# Fitting a minibinder to a DUF1934 beta sheet

How does a small helical protein cover a beta sheet that mixes greasy side chains with acidic ones? Nonpolar groups favor burial, while charges need water or a partner. This site on a DUF1934 domain-containing protein from Eubacteriales poses both demands. All structures and binding effects here are computed, not measured.

Target sequence: MEQQVLLTIVSSQRFMSEEAEETKLVTEGIMQLTDERIEISYAETELTGLVGTRTSFCIEKDRVSLKRSGSVESVMTFMPGHEDHSLYDMGFGALMITIRTERIACDIGHNGGTLQVAYGIVIEDETAGFIEYRIDVKVK

Starting binder: SNANLPRFKKKPPKKVFKFIFEFLSGGNYTEKFYLKKRDASGFNKEEEKRAYGYYKGVLKYVKEQAQ

This is the structural model for those sequences.
């Protein structure tokens, strides 16, 4: 089932002990529901600096995937209770980046709802900060 | 995938550390975003060299994971 939706996307970021910074995007998008997953997608605009990119959140039983396609290609997967460890090759050594998913909460159904994803970024042995996405979905 | 690479023993300077966090948290890997954040960060030569290396490393990693 495919539905036109209005999305309110709030991203909050806190670097170390500094004050959180928040951004808000209100955009039209598409929601697709099946028995096993919810997909919410929208086209990025010049406001986000990602013109030519389509962003999607794919919500499954045990994970959320954030995918970007087009001008930017990327995937980030969030799974509570898991830590994703990555070694970034800097040319002169490697940097360990760990994505630690703190919480996923979703009550989205056929009439809309809210998705919340909260995660931390750990660089080597130090927590660099925390990020939270909150996505409100209103069916048109 | 490069488990044999030497690990950094020194933390990046705080400005570079914040840059890495902001770059990862935003998920915007465009050169325009990199240049904007670089210019806003007030890096000295060493910090800028590290930030560029990080940017290139993230691009490589993201490309490999997006296949």
């Amino acid at each position: 089932m495919e539905q036109q939706v209005l999305l309110t996307i709030v991203s909050s970021q806190r670097f170390m002990s500094e004050e959180a910074e928040e951004t808000k995007l209100v955009t039209e998008g598409i929601m697709q529901l099946t028995d096993e997953r919810i997909e919410i997608s929208y086209a990025e605009t010049e406001l986000t600096g990602l013109v030519g990119t389509r962003t999607s959140f794919c919500i499954e039983k045990d994970r959320v995937s954030l995918k970007r396609s087009g001008s930017v290609e990327s995937v980030m997967t969030f799974m509570p209770g898991h830590e994703d460890h990555s070694l970034y090759d800097m040319g002169f050594g490697a940097l360990m980046i760990t994505i630690r998913t703190e919480r996923i909460a979703c009550d989205i159904g056929h009439n809309g709802g809210t998705l919340q994803v909260a995660y931390g970024i750990v660089i080597e042995d130090e927590t660099a900060g925390f990020i939270e996405y909150r996505i409100d979905v209103k069916v048109k | 995938s490069n488990a044999n690479l030497p690990r950094f023993k020194k933390k990046p300077p705080k400005k570079v550390f914040k840059f890495i966090f902001e770059f990862l948290s935003g998920g915007n890997y465009t050169e325009k975003f990199y240049l904007k954040k670089r210019d806003a960060s007030g890096f000295n030569k060493e910090e800028e060299k590290r930030a560029y290396g990080y940017y290139k490393g993230v691009l490589k990693y993201v490309k490999e994971q997006a296949q």

The binder meets the sheet mainly through its N-terminal loop and helices 1 and 3. Each variant is made from and compared with the reference, the best design so far, and its edits carry forward only if it becomes the new reference. Target residues are marked as such; all others belong to the binder.

## The chain ends and helix 1

Problem: What follows from P6K/A66S, in the N-terminal loop and at the end of helix 3?

Solution: Predicted binding is about the same. K6 keeps proline's hydrogen bond to target A94, which uses only backbone atoms. S66 gives up alanine's contact with target E73, apparently a dispensable one.

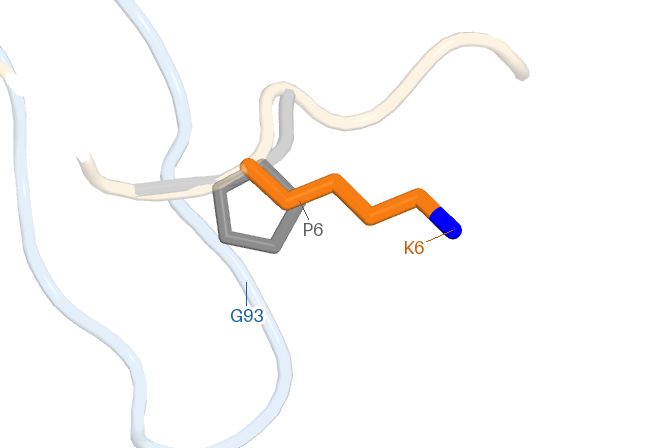
P6K near target G93, with the old side chain gray, the new one orange and target residues blue. In every panel, a dashed line is a polar contact in that particular model; the description keeps to bonds found in a majority of the models.

Problem: How does I20W/F21L fare in helix 1?

Solution: It underperforms badly in silico. In the reference, I20 touches target I123, and F21 nestles among target Q13, R14, F15, I121, A128, G129 and I131. The variant cannot be placed reliably. Tryptophan may crowd its site or leucine may underfill the ring's space, but the effects cannot be separated.

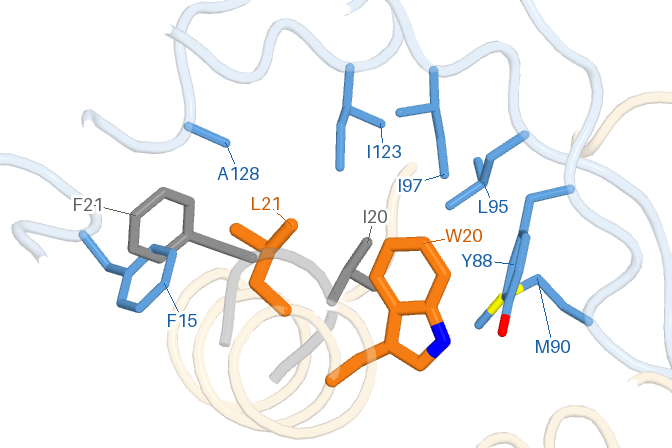
I20W/F21L with target F15, L95, I97, I123 and A128.

Problem: What does A66V do at the tip of helix 3?

Solution: The model sees little difference. Valine reaches target S74 as well as E73, while F8 loses target L95. Like serine earlier, it suggests a tolerant position.

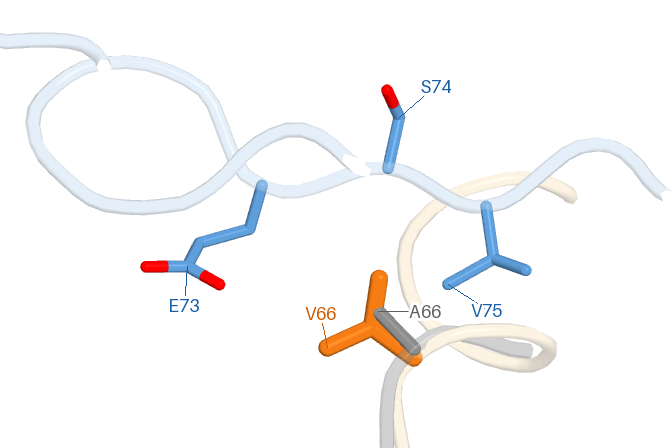
A66V beside target E73, S74 and V75.

## Helix 1 and the following loop

Problem: What happens with F17I/N28Y, one edit in the helix and one in the loop?

Solution: Binding is predicted to hold steady. F17 spans target F15, M16, I123, E126 and A128, whereas isoleucine keeps only the first. Y28 rests on target L50, as asparagine does. New contacts elsewhere, including P12 with target L95, may offset the lost ring.

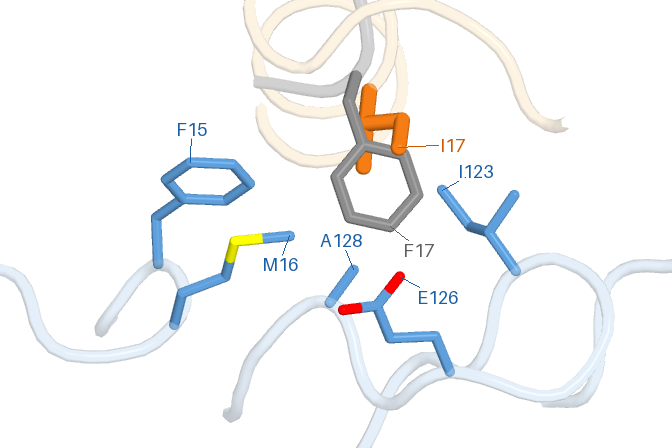
F17I with target F15, M16, I123, E126 and A128.

Problem: What about S25W/V62D, in helices 1 and 3?

Solution: The pair is predicted to diminish binding. In the reference, S25 sits against target I131, its backbone hydrogen-bonded to target Y133, and V62 touches target S74. The variant's placement is uncertain; tryptophan's bulk or aspartate's charge could be responsible.

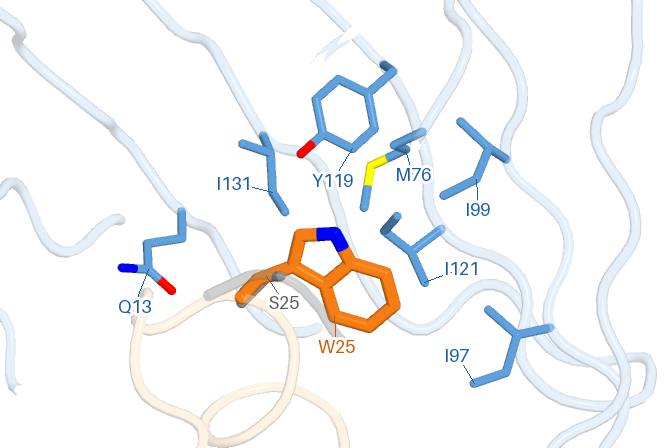
S25W with target Q13, M76, I97, Y119, I121 and I131.

Problem: How does F17I/T30L compare?

Solution: It is predicted to impair binding, with no dependable model of the complex. The original T30, in the loop, only grazes target G49, L50 and V72. Since F17I is tolerated beside N28Y, suspicion falls on replacing this small polar residue with leucine, or on the combination.

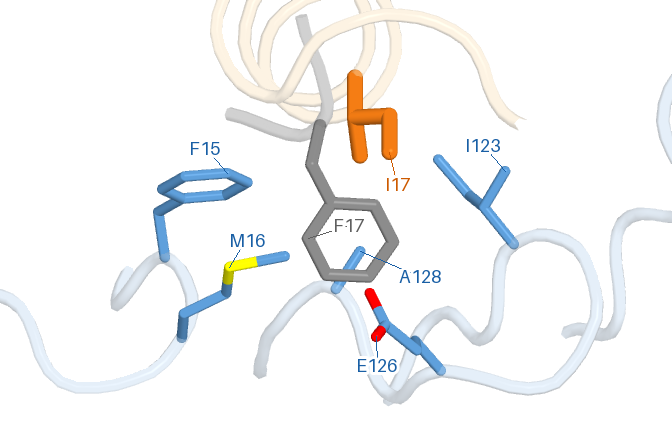
F17I beside target F15, M16 and I123.

Problem: What comes of I20M/E22G in helix 1?

Solution: The variant roughly matches the reference in silico. Flexible, nonpolar methionine keeps target I123 and also reaches target L95. Glycine removes a negative charge near target E21, but tends to destabilize helices. With L5 and R7 each losing a contact, gains and costs may cancel.

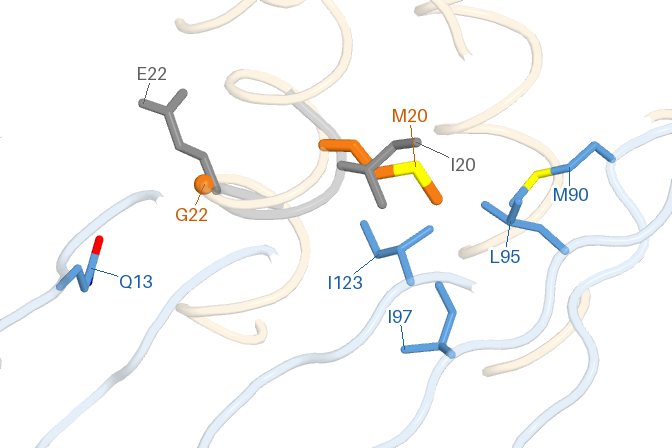
I20M/E22G with target Q13, L95, I97 and I123.

Problem: And K14S/I20R, along the same helix?

Solution: This variant is far less likely to bind, by the model, and its position is unresolved. Serine cannot reproduce the salt bridge from K14 to target E18, and may lose the contact with target F15. Arginine probably pushes a charge into the greasy patch around target I123. Either edit could hurt.

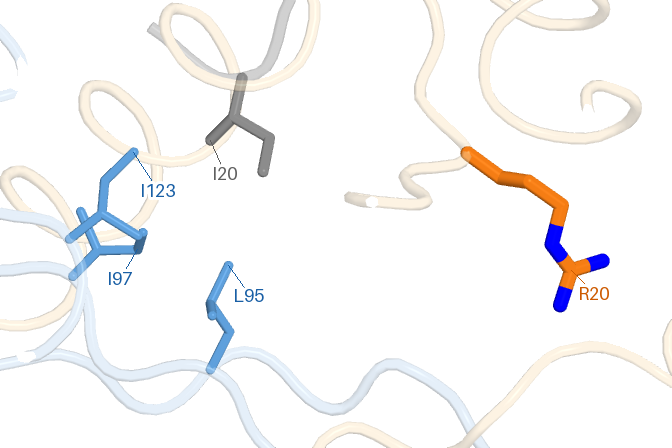
I20R, laid onto the reference's pose, with target L95, I97 and I123.

Problem: What is the effect of G26K at the end of helix 1?

Solution: It is predicted to boost binding greatly and becomes the reference. Glycine merely brushes target R68, whereas lysine hydrogen-bonds to target Q13 and forms a salt bridge with target E21. Contacts also shift elsewhere, but a positive charge at this acidic edge is the likely benefit, perhaps alongside a steadier helix.

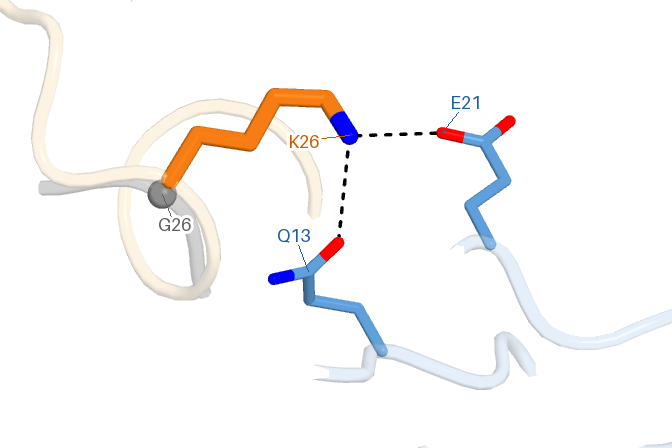
G26K with target Q13 and E21.

## The N-terminal loop and helix 3

Problem: What does adding a hydroxyl with F8Y do in the loop?

Solution: The edit is predicted to diminish binding. Phenylalanine lies across target M90, F92, G93, A94 and L95; tyrosine retains only target F92. The hydroxyl probably suits this nonpolar patch poorly. Farther away, K26 loses its salt bridge.

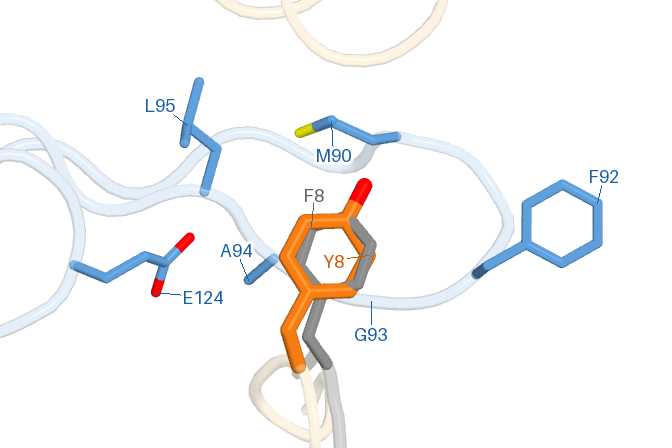
F8Y with target M90, F92, G93, A94 and L95.

Problem: What does removing a hydroxyl with Y54F do in helix 3?

Solution: Predicted binding hardly changes, so tyrosine stays. The ring trades target M90 and F92 for target Y88 and L95, seemingly an even exchange of hydrophobic partners.

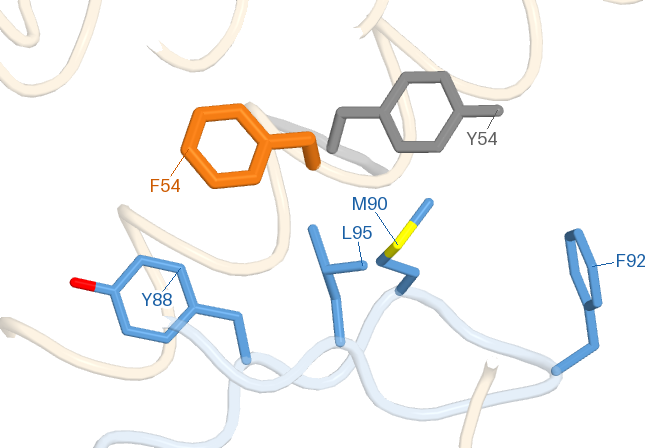
Y54F with target Y88, M90, F92 and L95.

Problem: How does the combination P12L/Y54F fare?

Solution: It outperforms the reference in silico and replaces it. In the loop, leucine touches target L95 as proline does, and F54 again meets target Y88 and L95. F8 regains a backbone hydrogen bond to target A94 while losing some packing. Because Y54F alone is neutral, the gain probably comes from leucine or from the pair together.

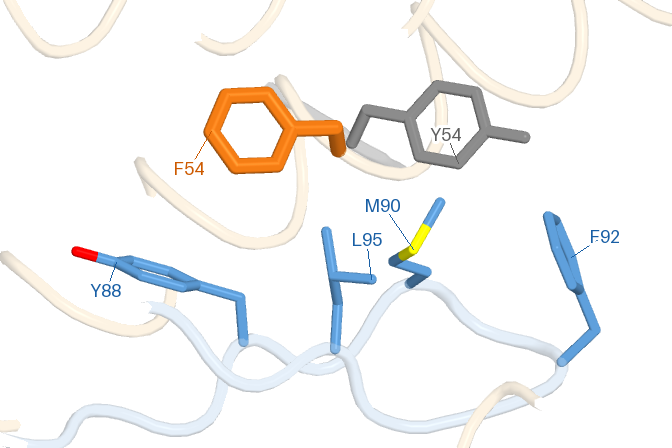
Y54F amid target Y88, M90, F92 and L95.

Problem: What follows from R50I, one helical turn from F54?

Solution: This edit is predicted to improve binding and is carried forward. Arginine scarcely reaches target M90, while isoleucine settles against target F92. A nonpolar side chain plausibly suits that ring better, even though L12 loses target L95.

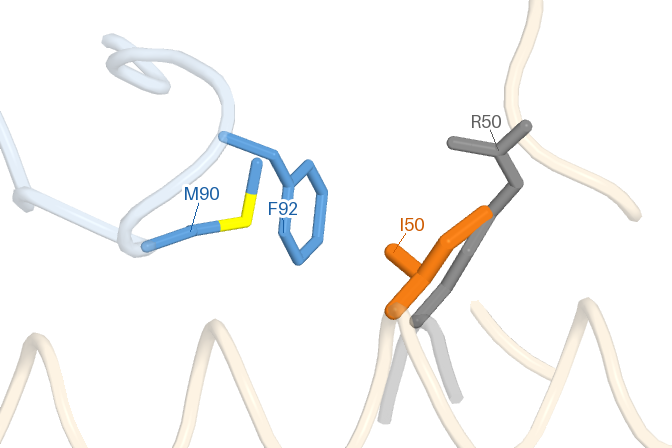
R50I with target M90 and F92.

## Across the helices

Problem: How does K18Y/F54I, in helices 1 and 3, compare?

Solution: It is about as likely to bind, by the model. Y18 keeps target F15 but forfeits lysine's salt bridge to target E18. I54 keeps target L95 and swaps target Y88 for M90, suggesting that an aromatic ring is optional here.

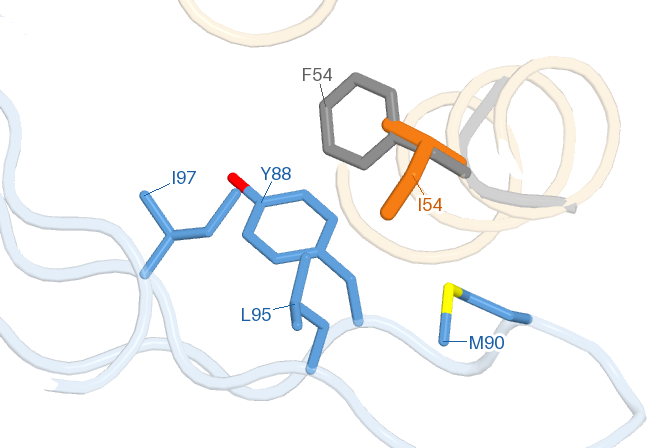
F54I with target Y88, M90, L95 and I97.

Problem: What happens with F17A/K49E, in the same two helices?

Solution: Little changes in predicted binding. Of the ring's broad contacts, alanine keeps only target F15, and E49 just skims target F92, against which lysine rests. The contacts do not readily explain why these losses cost so little.

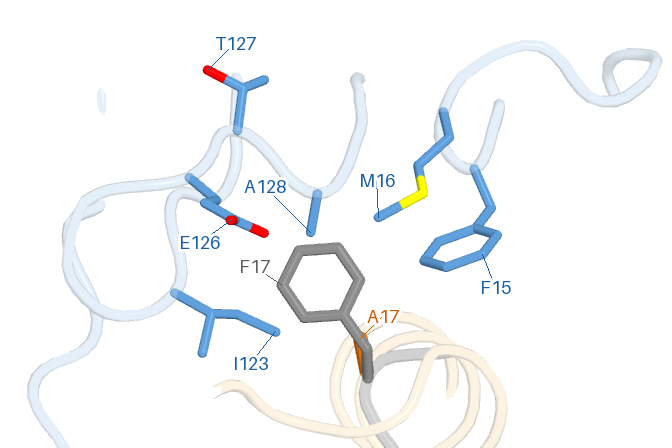
F17A with target F15, M16, I123, E126 and A128.

Problem: What does K37L/V62E do in helices 2 and 3?

Solution: The pair is predicted to improve binding, and both edits are kept. Position 37 has no lasting target contact before or after, so any effect is probably through the binder's fold. E62 lies against target S74, whereas valine in the reference touches target E73. Elsewhere, L12, Y29 and F54 gain target L95, S74 and M90, respectively. Neither edit can be credited alone.

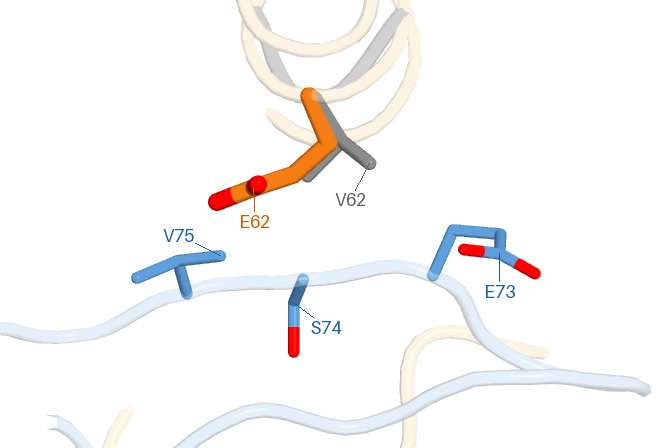
V62E with target E73, S74 and V75.

## The whole interface

The best design carries P12L/G26K/K37L/R50I/Y54F/V62E and far outperforms the start in silico.

Final binder: SNANLPRFKKKLPKKVFKFIFEFLSKGNYTEKFYLKLRDASGFNKEEEKIAYGFYKGVLKYEKEQAQ

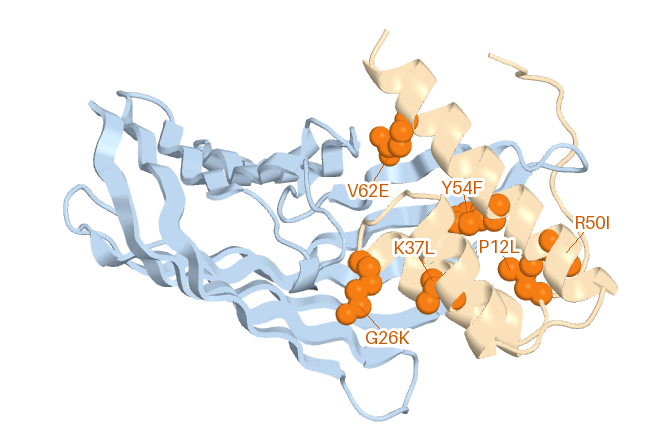
The final complex, with the target pale blue, the binder pale orange and side chains that differ from the start as orange spheres.

The predictions favor a nonpolar center: F21 and L24 over target I121, isoleucine or methionine at 20, and F8, L12, I50 and a hydrophobic residue at 54 around target M90, F92 and L95. At the rim they favor lysine at 26, near target Q13 and E21, while R7, K14, K18 and K60 pair with target acids. Positions 6 and 66 appear tolerant, and 17 can shrink in some combinations.

They disfavor tyrosine at 8. With less certainty, since the edits come in pairs, they also argue against tryptophan or arginine at 20, leucine at 21 or 30, serine at 14, tryptophan at 25 and aspartate at 62, although glutamate is accepted there.